# Designing a minibinder for the DVL-1 DIX domain

This site on the DIX domain of human Dishevelled homolog DVL-1 mixes charged and nonpolar side chains across β-strands and loops. A binder has to cover the greasy patches while leaving nearby charges either paired or in water. Here a 94-residue minibinder is varied by replacing residues, always in the best design so far. All structures and effects on binding are computer predictions, not measurements.

Target sequence: MAETKIIYHMDEEETPYLVKLPVAPERVTLADFKNVLSNRPVHAYKFFFKSMDQDFGVVKEEIFDDNAKLPCFNGRVVSWLVLAE

Starting binder: SRRRRFRRALRLFERLLERQLPDPRFRRRLWRAFQRGLERVEREGVAYYDAMGPLEDIANEVPEAKEKVEDIIDIAVAVAENGPDDPDDFRVRR

Modelled complex:
């Protein structure tokens, strides 16, 4: 029954992409997200997420740990994939 | 800027509706509700999804289209709130 929508922006592209994962929003991890992107070179990207910071409000947070839970807003994860050097 | 993001979001919303929904009256009702939602965010400062209640109500009238409409809303709201070209609101790195 549980589902998470991830909306992700690629670098320069104007229109984001939407994927749906069969994982509850409170449990969804970076590994889960990477798994649905199997047709992309995920190792080439940095992964930033819309997150809430106590001091700065809404920020873009880079997440590296595949086991880290992804921040969610209204059952949705918003992400930016930026090519790494 | 927010103004540019809103214009992009409105155009994208319209294009996605045209691609996925056959009834032009239904599409026009959805588009106008989205526009009013964005105006409310701008004028009143409410959260984006709090402003989309009337739009969700219209989506609920047609259960077979609801999932498509909700996905279109999510894509368009993402552009309106967090779209590319806006470096100043979310550029804090860890």
């Amino acid at each position: 029954m549980a589902e998470t929508k991830i909306i992700y922006h690629m670098d320069e592209e104007e229109t984001p992409y939407l994927v749906k994962l069969p994982v509850a929003p409170e449990r969804v991890t970076l590994a889960d997200f990477k798994n649905v992107l199997s047709n992309r070179p995920v190792h080439a990207y940095k992964f930033f997420f819309k997150s809430m910071d106590q001091d700065f409000g809404v920020v873009k947070e880079e997440i590296f740990d595949d086991n880290a839970k992804l921040p969610c807003f209204n059952g949705r994860v918003v992400s930016w994939l930026v090519l790494a050097e | 800027s927010r103004r540019r993001r809103f214009r992009r979001a409105l155009r994208l919303f319209e294009r996605l509706l045209e691609r996925q929904l056959p009834d032009p009256r239904f599409r026009r009702r959805l588009w106008r509700a989205f526009q009013r939602g964005l105006e409310r965010v701008e004028r009143e400062g409410v959260a984006y999804y709090d402003a989309m209640g009337p739009l969700e109500d219209i989506a609920n009238e047609v259960p077979e289209a609801k999932e498509k409409v909700e996905d279109i809303i999510d894509i368009a709201v993402a552009v309106a709130e967090n779209g590319p070209d806006d470096p100043d609101d979310f550029r804090v790195r860890r």

## Trial 1: Y49F

Binder Y49, in helix 3, lies against target R76 and hydrogen-bonds to it. With phenylalanine there, the modelled interaction is about the same, and the starting design stays. F49 cannot form the bond but contacts target N74 and R76, which suggests that the hydroxyl is dispensable.

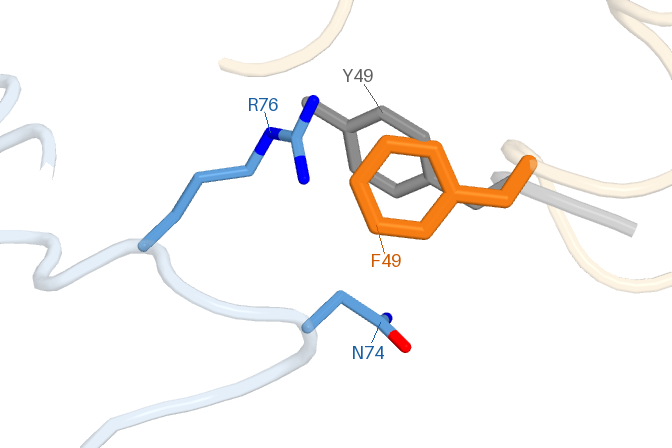
Y49F beside target N74 and R76, with the old side chain gray, the new one orange and target residues blue. Only one of the repeated predictions is pictured each time, with dashes for its possible hydrogen bonds; only those that persist from model to model count as bonds in the text.

## Trial 2: R94Y

Tyrosine replaces R94, which ends the binder's C-terminal loop and grazes target E62. The modelled interaction holds level, so the replacement is not kept. Y94 rests on E62, and binder R93 gains a backbone hydrogen bond with target E61, but these additions bring no evident benefit.

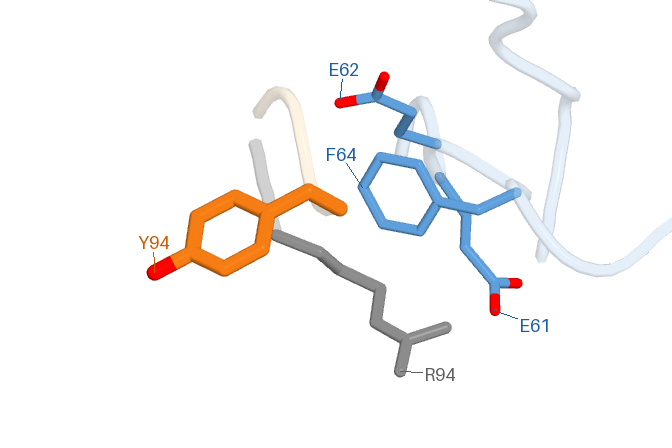
R94Y with target E61, E62 and F64.

## Trial 3: R93Q

The neighbouring binder residue, R93, only brushes target K60. Changing it to glutamine makes little difference to the modelled interaction, and arginine stays. Q93 contacts target F64, while binder D89 forms a salt bridge with target K60. An arginine so loosely engaged probably has little to lose.

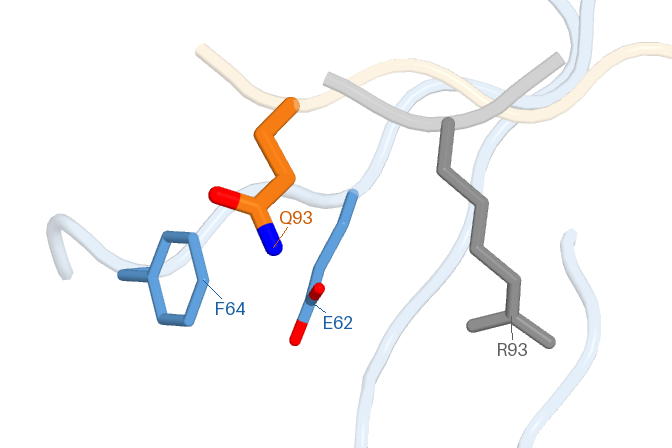
R93Q near target E62 and F64, with the old binder laid onto the new pose.

## Trial 4: W31F and P84H

Binder W31, in helix 2, has no lasting target contact, while loop residue P84 sits against target E14. Replacing both makes the modelled interaction slightly stronger, and the pair is carried forward. F31 also stays off the target, whereas H84 hydrogen-bonds to the backbone of target D11. Histidine offers a donor that proline lacks, a plausible source of the gain, although the two replacements are not tested separately.

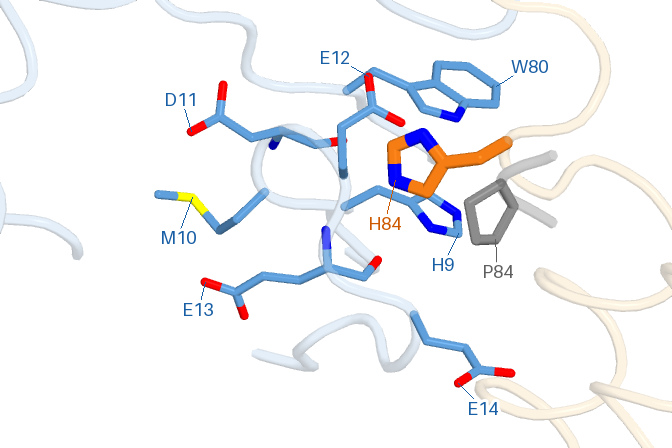
P84H with target H9 through E14 and W80.

## Trial 5: L12Q, R15L and F90W

In binder helix 1, L12 touches target T15 and R15 hydrogen-bonds to it. In the binder loop, F90 contacts target F48 and K60. The three replacements leave the modelled interaction essentially unchanged and are dropped. Q12 takes over the bond to T15, L15 loses contact, and the larger W90 spans target K50, V58, K60 and W80. Gains and losses may cancel.

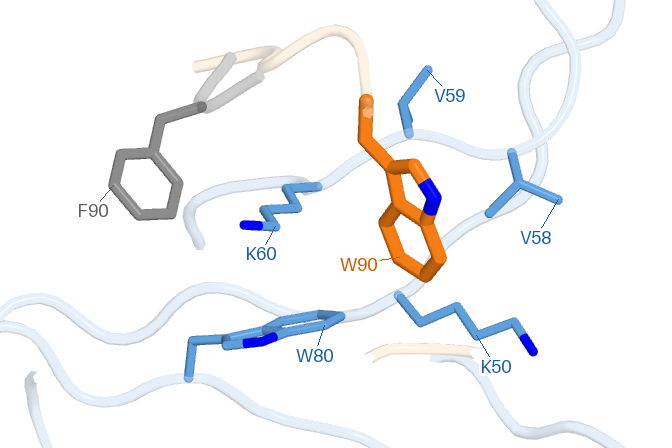
F90W among target K50, V58, V59, K60 and W80, with the old binder superimposed on the new pose.

## Trial 6: D74Q

Binder D74, in helix 4, forms salt bridges with target K5 and R76. With glutamine in its place, the modelled interaction gets far weaker, and aspartate is retained. The variant cannot be placed reliably on the target, so its contacts are unknown. A neutral amide is probably a poor substitute for a carboxylate that pairs with two positive side chains.

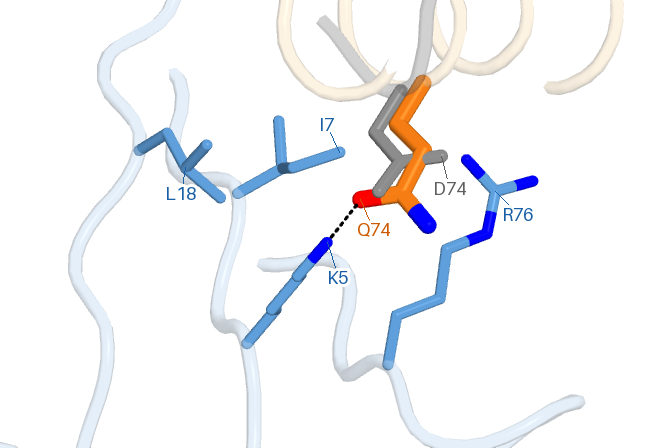
D74Q with target K5, I7, L18 and R76.

## Trial 7: R11Y

R11, in binder helix 1, makes only glancing contact with target E14. Tyrosine here neither strengthens nor weakens the modelled interaction appreciably, and is not adopted. Y11 finds no steady partner, consistent with a position at the edge of the interface.

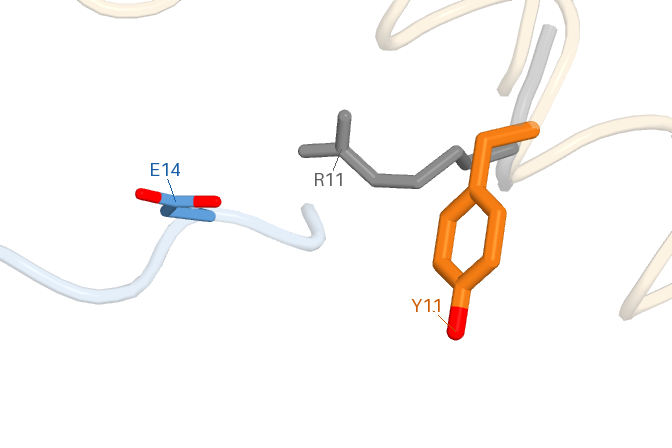
R11Y and target E14.

## Trial 8: L12Y, D74Q and R93Y

These replacements alter binder L12, which touches target T15; binder D74, which bridges target K5 and R76; and binder R93, which now pairs with target E61. The modelled interaction becomes much weaker, and all three are discarded. No trustworthy arrangement of the complex emerges. D74Q does similar damage alone and could account for the result, leaving the effect of the tyrosines unresolved.

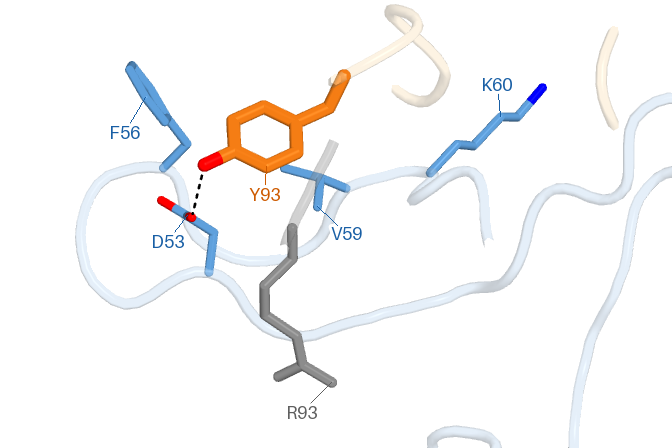
R93Y with target D53, F56, V59 and K60, with the old binder overlaid on the new pose.

## Trial 9: R8Y

Tyrosine replaces binder R8, a helix 1 residue that just reaches target E14. The modelled interaction probably gets weaker, so R8 stays. Y8 lies against E14 and hydrogen-bonds to target T15, while binder R15 loses its bond to T15 and binder R91 its backbone bond to target K60. Each of those bonds also disappears in an earlier trial without a net penalty, so the contacts give no clear explanation.

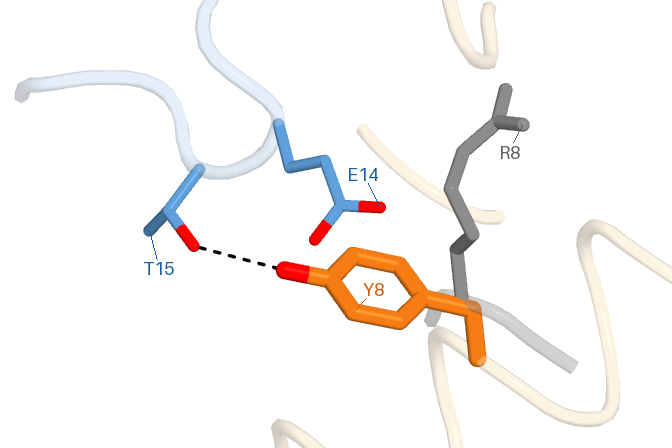
R8Y beside target E14 and T15.

## Trial 10: V79T

Binder V79, in helix 4, rests against target P16. Threonine, similar in shape but with a hydroxyl in place of a methyl, weakens the modelled interaction and is rejected. T79 only skims target E14 and P16. The likely cost is a looser nonpolar contact without enough compensation nearby.

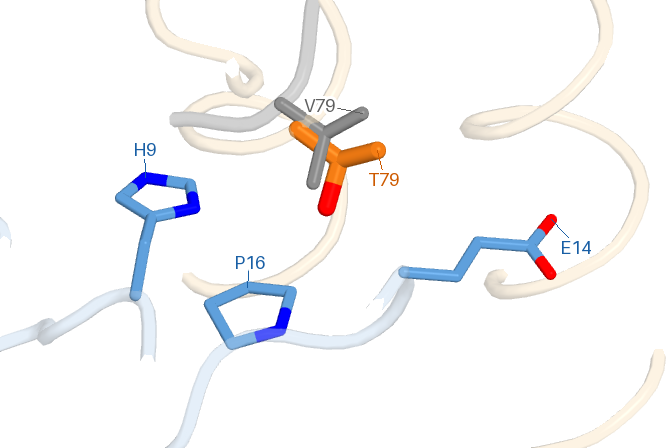
V79T with target H9, E14 and P16.

## Trial 11: H84Y and D86E

Both positions lie in the binder loop, where H84 hydrogen-bonds to the backbone of target D11 and D86 has no regular partner. The result is probably a weaker modelled interaction, and neither replacement is kept. Y84 contacts target E12 without the backbone bond, E86 stays unengaged, and binder F90 and R91 lose contacts with target K60. The bulkier ring may shift the loop, though E86 could also contribute.

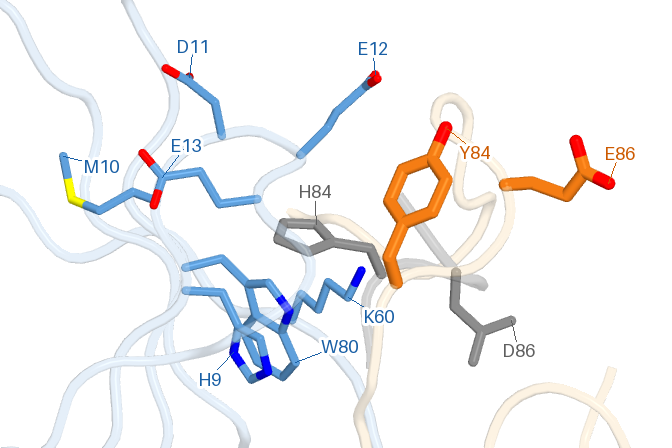
H84Y and D86E with target H9 through E13, K60 and W80.

## Trial 12: I75L

Binder I75, in helix 4, covers target P16 and L18. With its isomer leucine, the modelled interaction gets stronger, giving a new best design so far. L75 keeps both contacts and also reaches target Y17. Moving the branch point farther from the backbone appears to fit this nonpolar stretch better, and leucine generally suits a helix.

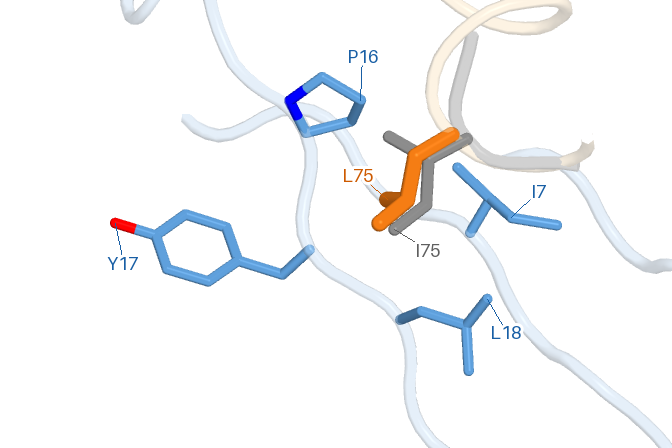
I75L with target I7, P16, Y17 and L18.

## Trial 13: R15L and Q20E

In binder helix 1, R15 now lightly touches target T15, and Q20 has no persistent contact. The modelled interaction is much the same after both replacements, and they are set aside. Neither L15 nor E20 engages the target, suggesting that charge at these positions matters little.

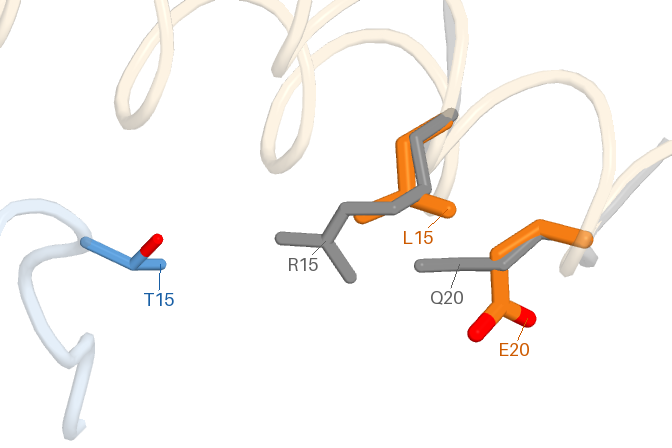
R15L and Q20E with target T15.

## Trial 14: N82D

Binder N82, just past helix 4, contacts target V78 and W80, with a backbone hydrogen bond to the latter. Aspartate strengthens the modelled interaction and is carried forward. D82 sits against target H9 and W80, hydrogen-bonds to W80 and forms a salt bridge with target K60. Adding a negative charge near that lysine, with little change in size, probably explains the gain.

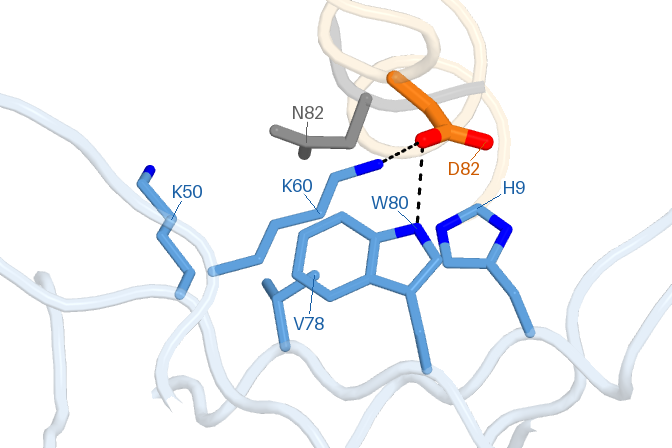
N82D among target H9, K50, K60, V78 and W80.

## Trial 15: R93Y

In the best design so far, binder R93 forms salt bridges with target D53 and E61. The modelled interaction gets weaker with tyrosine, so arginine remains. Y93 lies on target F56 and V59, apparently too little to repay the lost charge pairs. Glutamine may be tolerated in trial 3 because R93 has no such bridges in that design.

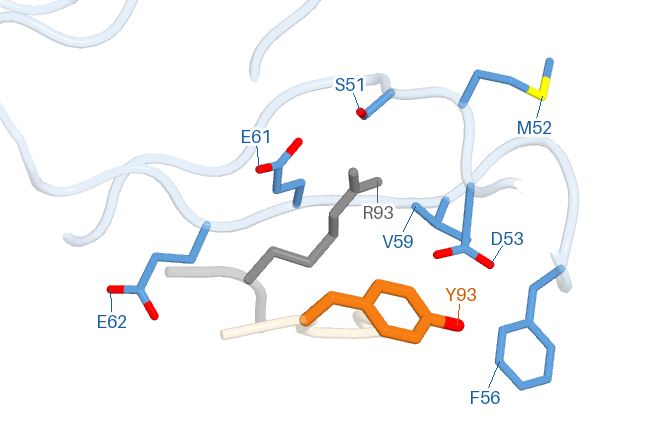
R93Y with target residues including D53, F56, V59 and E61.

## Trial 16: Q35E, V79S and D82N

Binder Q35, in helix 2, has no steady target partner, and binder V79 touches target P16. Binder D82, which reverts to asparagine, engages target H9, K60 and W80. Together the replacements make the modelled interaction stronger, and all are kept.

E35 stays off the target, and S79 only grazes target H9, E14 and P16. N82 gives up the salt bridge but hydrogen-bonds to both H9 and W80, while binder A78 and E81 gain contacts with target I7 and K50, respectively. Serine, being smaller than threonine, may let the end of the helix settle differently. No single replacement can be credited, but comparison with trials 10 and 14 suggests that these positions depend on their surroundings.

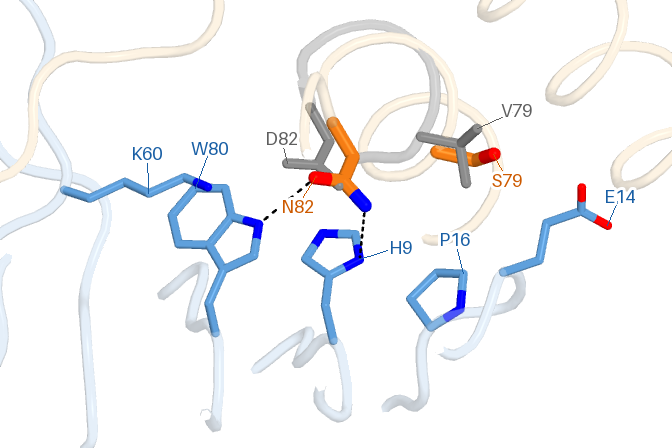
D82N and V79S with target H9, E14, P16, K60 and W80.

## The final design

The best design overall comes from trial 16 and differs from the start by W31F, Q35E, I75L, V79S and P84H. Its modelled interaction is far stronger than that of the starting binder.

Final binder: SRRRRFRRALRLFERLLERQLPDPRFRRRLFRAFERGLERVEREGVAYYDAMGPLEDIANEVPEAKEKVEDIIDLAVASAENGHDDPDDFRVRR

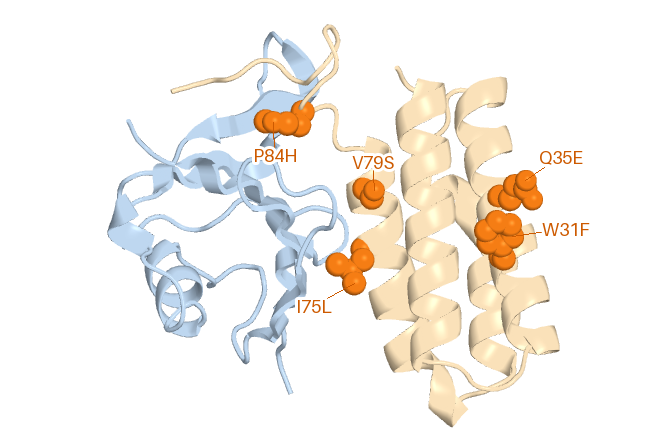
The final complex, with the target pale blue, the binder pale orange and side chains that differ from the start as orange spheres.

## What this target wants from a binder

The predictions favor an acidic helix with a well-fitted nonpolar patch. On binder helix 4, D74 pairs with target K5 and R76 and is the clearest requirement. Binder E67, D71 and E81, which are not varied, add salt bridges to target lysines. Leucine is preferred to isoleucine at binder position 75, over target P16, Y17 and L18.

The binder's C-terminal loop supplies much of the remaining interface. Position 82 suits a short hydrogen-bonding side chain facing target H9 and W80, either aspartate or asparagine depending on context. Histidine is tentatively favored at position 84. Binder F90 lays an aromatic ring on target V58, V59, K60 and W80. Binder R91 and R93 make backbone hydrogen bonds with a target strand, and position 93 favors a positive side chain that reaches target D53 and E61.

The predictions argue against neutralizing binder D74, placing tyrosine at position 93 and probably at 8 or 84, and introducing threonine alone at 79. The replacements tried in helix 1 bring no predicted gain.